Editing a minibinder against an archaeal D,D-heptose 1,7-bisphosphate phosphatase

The target was D,D-heptose 1,7-bisphosphate phosphatase from Archaea.

Target sequence: MNKALFIDRDGTINVDCPYCSKPEQIRIYKDAIDLIKSYKKFGFLIIVISNQSGIGRKLFSEQDAINFNESLNNCLKKFNSGIDKFYFCPHTPDDNCNCRKPKDGLIKRAMSENDIDLIGSIFVGDRDDIDGELARNMSMHYKILKRTGNEKVISYEECLKL

Starting minibinder sequence: KSLNDKEIDYYASETAFIVIASDDEEEAKRMIKDYLRFVLKDFTDEEVQGSVSRVYRLAKKKVKEKDAQ

All structures here were predicted, and every binding outcome was computed from them rather than measured.

The first round combined I20M and Y35F. In the binder, Ile20 of helix 1 lay against the target's Ser38, Tyr39 and Phe42, and Tyr35 of helix 2 against its Ile119 and His141. The predicted outcome for engagement of the target was a loss. Met20 kept the same partners, while Phe35 retained His141 but lost Ile119. That lost contact may have mattered, but the effects of the two edits could not be separated, and neither was kept.

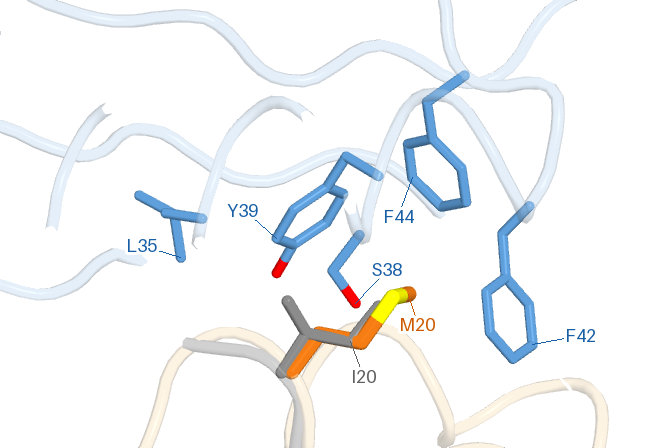
The I20M edit, with the old side chain in gray, the new one in orange and target residues, including Ser38, Tyr39 and Phe42, in blue. The close-ups each come from a single predicted structure, whose polar contacts are dashed; the text follows the consensus of the predictions, so the two can differ.

Round 2 made V63N in helix 3 of the starting design, where the valine rested on the target's Phe42. Upon this edit, the complex was predicted to form far less readily. The variant could not be placed on the target with confidence. Asparagine is close to valine in size, but its polar amide was probably a poor substitute for hydrocarbon beside the aromatic ring.

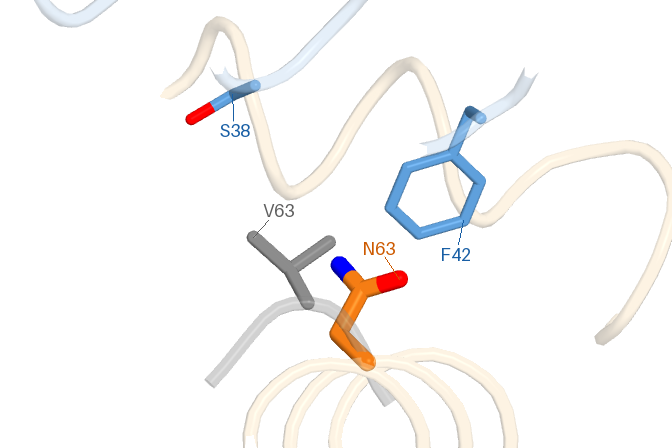
The V63N edit beside target residues Ser38 and Phe42.

Round 3 applied I20T to the isoleucine that met the target's Ser38, Tyr39 and Phe42. Following this edit, the binder was expected to bind much more weakly, and no reliable model of the complex emerged. Threonine branches as isoleucine does but is shorter and carries a hydroxyl, so it likely covered the two target rings less well.

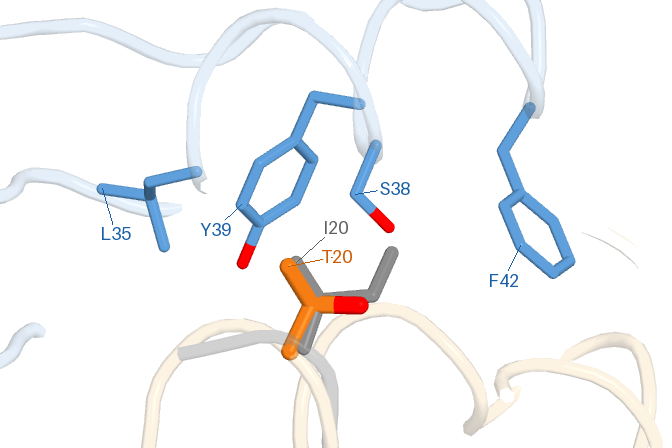
The I20T variant laid onto the earlier design's pose, with target residues Leu35, Ser38, Tyr39 and Phe42.

In round 4 the edit was D67E. The binder's Asp67, in helix 3, had a hydrogen bond to the target's Ser38 and a backbone hydrogen bond to its Lys41. Edited in this way, the binder would, by prediction, bind about as strongly. Glu67 preserved both bonds and also leaned against Ser38. An extra methylene with the same charge apparently changed little, and the starting design remained the best design so far.

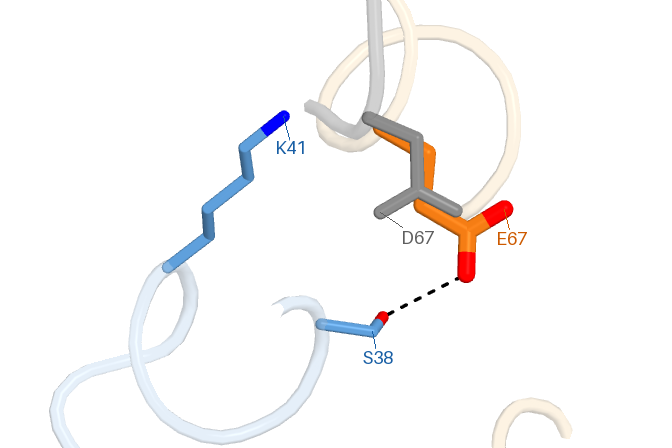
The D67E edit with target residues Ser38 and Lys41.

Round 5 introduced A21W in helix 1, where the binder's alanine only grazed the target's Leu35, Tyr39, Ile122 and Lys143. The computed outcome for target engagement was a large loss. The variant's position on the target was uncertain, so its contacts offered no explanation. Plausibly, the space around the alanine's methyl group was too small for an indole ring.

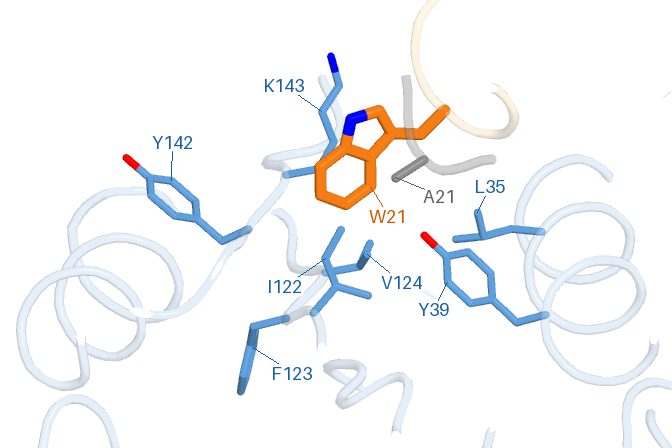
The A21W edit among target residues including Leu35, Tyr39, Ile122 and Lys143.

Round 6 made A21K at the same alanine, with its light contact to the target's Leu35, Tyr39, Ile122 and Lys143. Upon this change, the modelled complex formed much less readily, again without a dependable arrangement of the two proteins. Lysine may have been too long, and it would also have brought a positive charge into mostly nonpolar surroundings near Lys143.

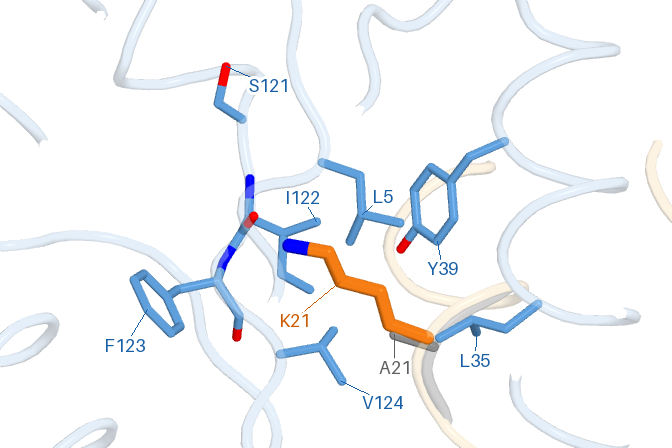
The A21K variant laid onto the earlier design's pose, with target residues including Leu35, Tyr39 and Ile122.

Round 7 tried A21M, once more replacing the alanine that brushed those target residues. Following the edit, predicted binding was weaker, though the drop was smaller than with tryptophan or lysine. Met21 pressed against all of the alanine's neighbors and reached the target's Val124, and the binder's Glu14 gained a backbone hydrogen bond to target Lys3. However, the binder's Phe17, Glu27 and Lys66 lost their packing against the target's Ser121, Lys143 and Lys41, respectively. Filling this space seemed to disturb the fit elsewhere, and Ala21 stayed.

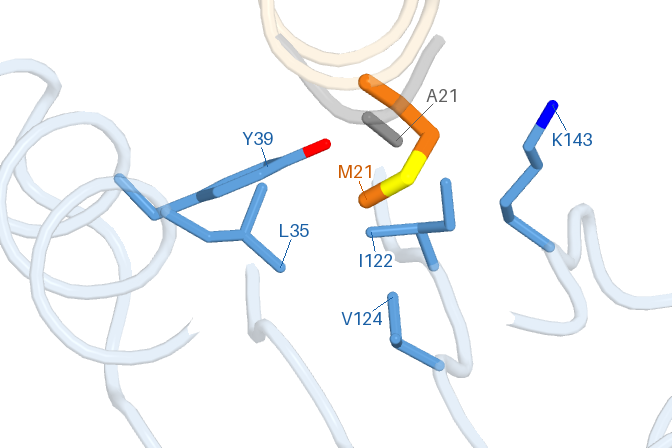
The A21M edit with target residues Leu35, Tyr39, Ile122, Val124 and Lys143.

Round 8 made F17S in helix 1. The binder's Phe17 nestled among the target's Tyr39, Phe44, Gly120, Ser121, Ile122 and His141, with a backbone hydrogen bond to Tyr39. So edited, the binder was predicted to bind far less strongly. Ser17 kept that bond but packed against only Phe44 and Ile122. The binder's Glu14 left its salt bridge with target Lys3 to lie against Ile119 and near the like-charged Asp117. Binder residues Ala16 and Glu27 also lost packing, although Ser13 gained a backbone hydrogen bond to target Lys3. Removing the ring apparently unsettled much of the interface.

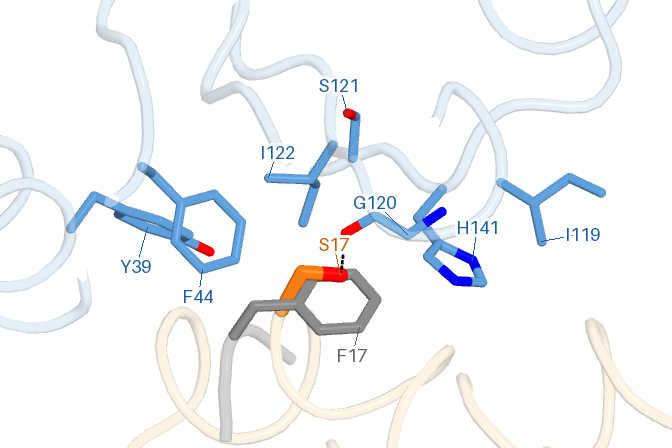
The F17S edit with target residues including Tyr39, Phe44, Ile122 and His141.

In round 9, F17L replaced the same ring, which reached from the target's Tyr39 and Phe44 to its His141. The predicted result for engagement was a large loss, and the variant had no convincing bound position. Since leucine is also hydrophobic, this suggested that the site needed the size or flat shape of phenylalanine as well.

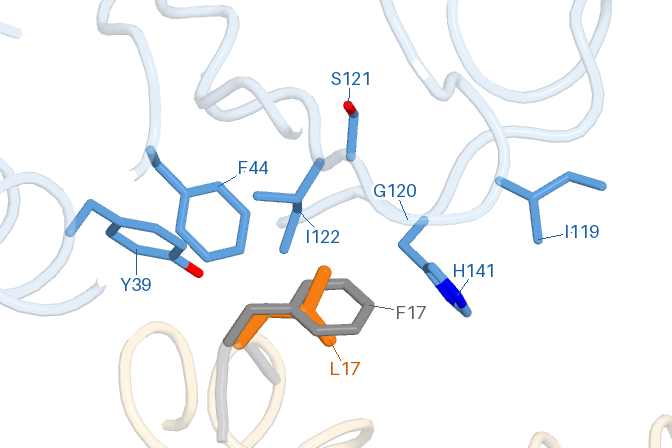
The F17L edit with target residues including Phe44, Gly120, Ser121 and Ile122.

Round 10 paired F17T with D67N, changing both that ring and the aspartate bonded to the target's Ser38 and Lys41. Upon these edits, the complex was expected to form far less readily, and its geometry could not be trusted. Loss of Phe17 could account for this, given the serine and leucine results, but the effect of D67N alone was unknown.

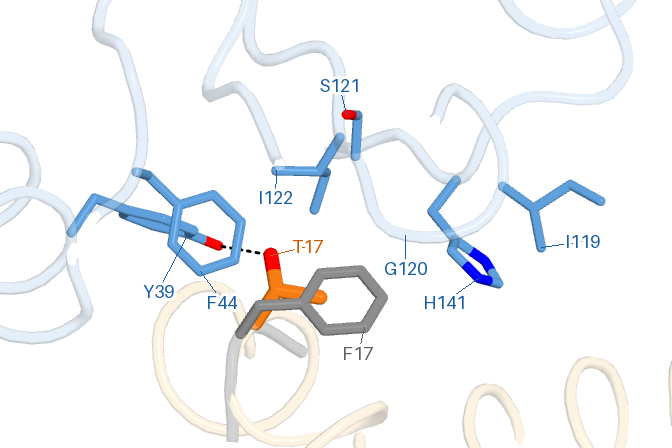
The F17T edit with target residues including Tyr39, Phe44 and His141.

Round 11 combined E14Q and Y35L, still on the starting design. The binder's Glu14 formed a salt bridge with target Lys3, and its Tyr35 lay on target Ile119 and His141. Following these edits, the binder was predicted to bind more weakly. Gln14 scarcely reached Lys3, the new leucine kept only His141, and the binder's Phe17 lost contact with target Ser121. The missing charge pair, the reduced packing or both could have been responsible.

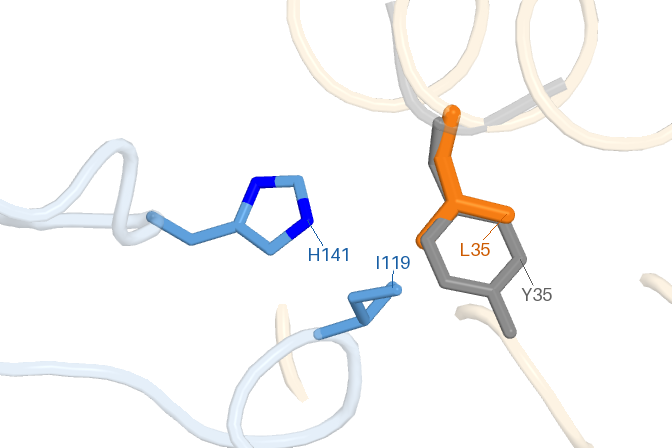
The Y35L edit beside target residues Ile119 and His141.

Round 12 made D67L, replacing the aspartate that hydrogen-bonded to the target's Ser38 and Lys41. With this edit, the binder was expected to bind far more strongly, and it became the best design so far. Leu67 gave up the bond to Ser38, kept the backbone bond to Lys41, and settled against Ser38, Lys41 and Phe42. The binder's Ile20 and Lys66 lost packing against target Ser38 and Lys41, respectively. Covering the Phe42 ring and the hydrocarbon stem of Lys41 was probably worth more than these contacts, and leucine also avoided the cost of stripping water from a carboxylate.

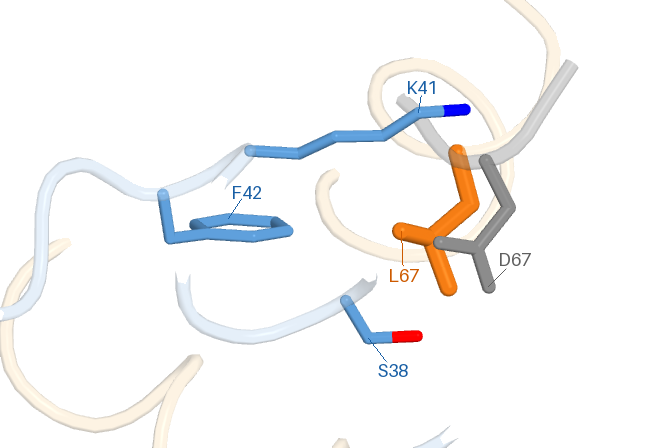
The D67L edit with target residues Ser38, Lys41 and Phe42.

Round 13 added K6E to this new design, at a helix 1 lysine with no lasting contact to the target. The computed outcome for engagement was essentially no change. Glu6 found no steady partner either, which likely explained why a charge reversal mattered so little. The edit was not kept.

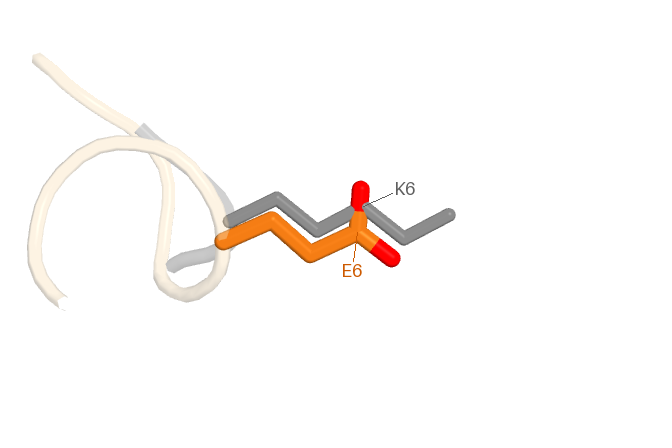
The K6E edit, with no target residue close enough to be drawn.

Round 14 made L67Q, at the leucine lying against the target's Ser38, Lys41 and Phe42. Upon this edit, the complex was predicted to form less readily. Gln67 recovered the hydrogen bond to Ser38 and kept the backbone bond to Lys41, and the binder's Ile20 and Lys66 regained their earlier packing. These gains apparently did not make up for leucine's nonpolar contact, and Leu67 stayed.

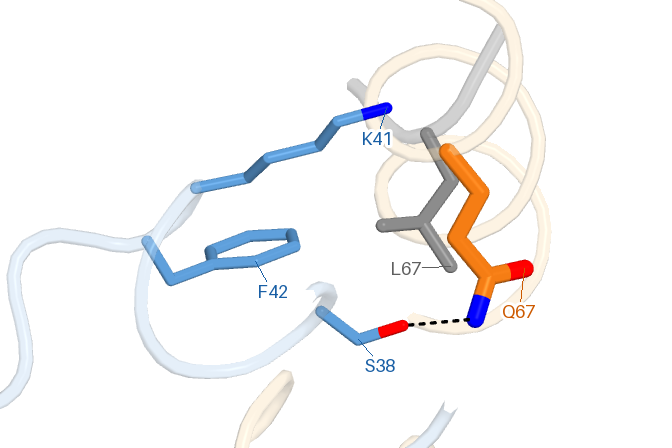
The L67Q edit with target residues Ser38, Lys41 and Phe42.

Round 15 introduced G50A in helix 3, where the glycine had no consistent target partner. Following the edit, modelled binding was about as strong as before, and Ala50 likewise made no steady contact. Alanine generally favors a helix more than glycine does, but no benefit to the interface was apparent, and the edit was set aside.

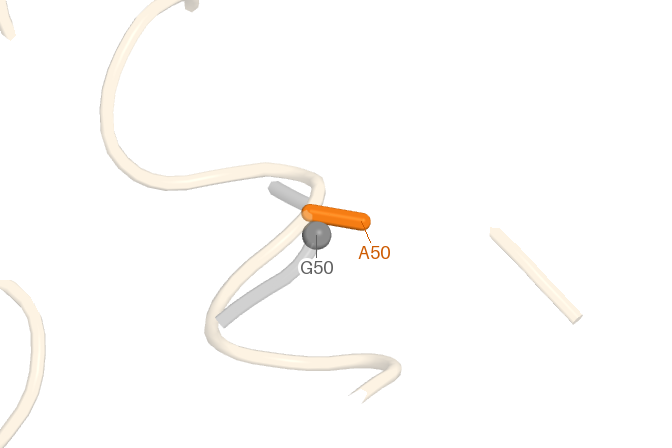
The G50A edit, with no target residue near enough to be shown.

Round 16 combined S22A and D23S in the binder's loop between helices 1 and 2. Ser22 just brushed the target's Lys143, and Asp23 had no persistent contact. So edited, the binder was predicted to bind more strongly, and both edits joined D67L in the best design so far. Ala22 had no steady target partner, while Ser23 formed a hydrogen bond to Lys143. That bond was a plausible source of the gain, although neither edit was tried alone.

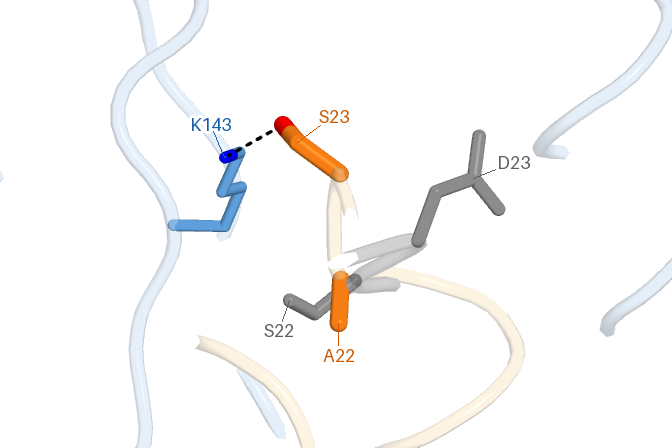
The D23S and S22A edits with target residue Lys143.

Round 17 applied L67Q to the design with the edited loop, again replacing the leucine beside the target's Ser38, Lys41 and Phe42. The predicted outcome for engagement was a loss, and leucine was retained. Gln67 made the same hydrogen bonds as in round 14, and the same neighboring contacts returned. The repetition strengthened the inference that nonpolar packing suited this site better.

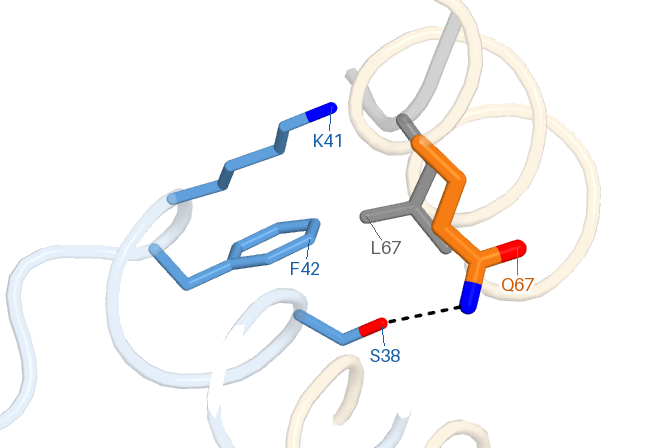
The L67Q edit beside target residues Ser38, Lys41 and Phe42.

Round 18 made F38K in helix 2, where the binder's Phe38 rested on the target's Ile119. Upon this edit, the complex was computed to form more readily, and the variant became the best design so far. Lys38 exchanged that packing for a hydrogen bond to the backbone of the target's Ser139. A long, flexible side chain ending in an amino group can reach a backbone carbonyl, and this probably suited the position better than the ring's limited contact.

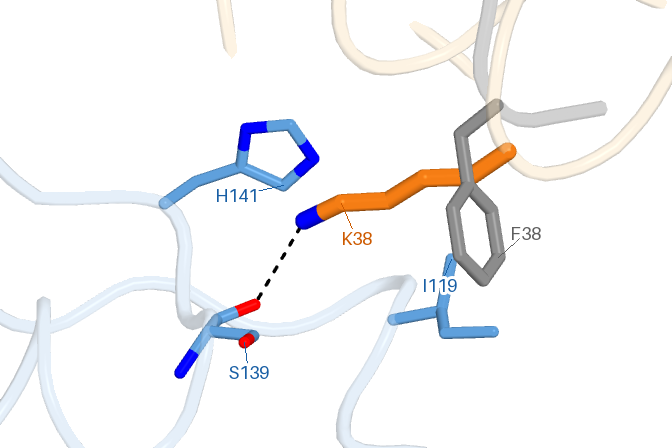
The F38K edit with target residues Ile119, Ser139 and His141.

Round 19 introduced S53D at a helix 3 serine that had no regular contact with the target. Following the edit, the binder was expected to bind about as strongly as before. Asp53 gained no steady partner. The binder's Glu14 came near the target's similarly charged Asp117, with no evident net cost, and the edit was not carried forward.

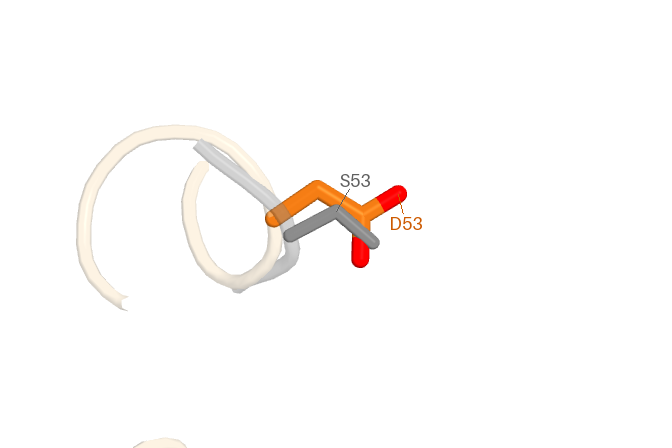
The S53D edit, with no target residue close enough to appear.

The best design overall was that of round 18, which carried S22A, D23S, F38K and D67L. It was predicted to bind far better than the starting design, and its interface was modelled with confidence.

Final sequence: KSLNDKEIDYYASETAFIVIAASDEEEAKRMIKDYLRKVLKDFTDEEVQGSVSRVYRLAKKKVKEKLAQ

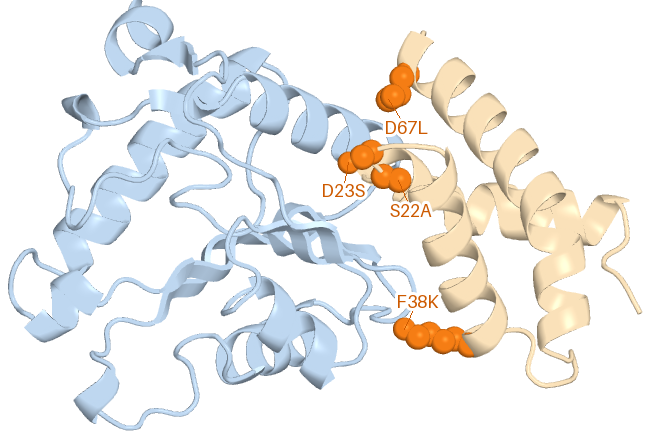
The whole final complex, with the target in pale blue, the binder in pale orange and the side chains that differ from the start as orange spheres.

Against this target, the predictions favored a closely fitted nonpolar center. Binder position 17 called for phenylalanine, set among the target's Phe44, Gly120, Ser121, Ile122 and His141, and even leucine did not substitute. The target's Phe42 and its neighbors were best covered by hydrocarbon side chains, supplied by the binder's Ala16, Ile20, Val63 and Leu67, the last giving the largest gain. Position 21 did best as a small alanine.

Around that center, the predictions favored polar side chains with definite partners: the binder's Lys38 with the backbone of target Ser139, and its Ser23, introduced together with Ala22, with target Lys143. The favored design also kept salt bridges from Glu14 and Glu27 to the target's Lys3 and Lys143, and Tyr35 against the target's Ile119 and His141, although their separate contributions were not established. The predictions argued against shrinking binder residue 17, enlarging residue 21, or placing polar side chains at positions 20, 63 and 67, even where a hydrogen bond or extra contacts resulted.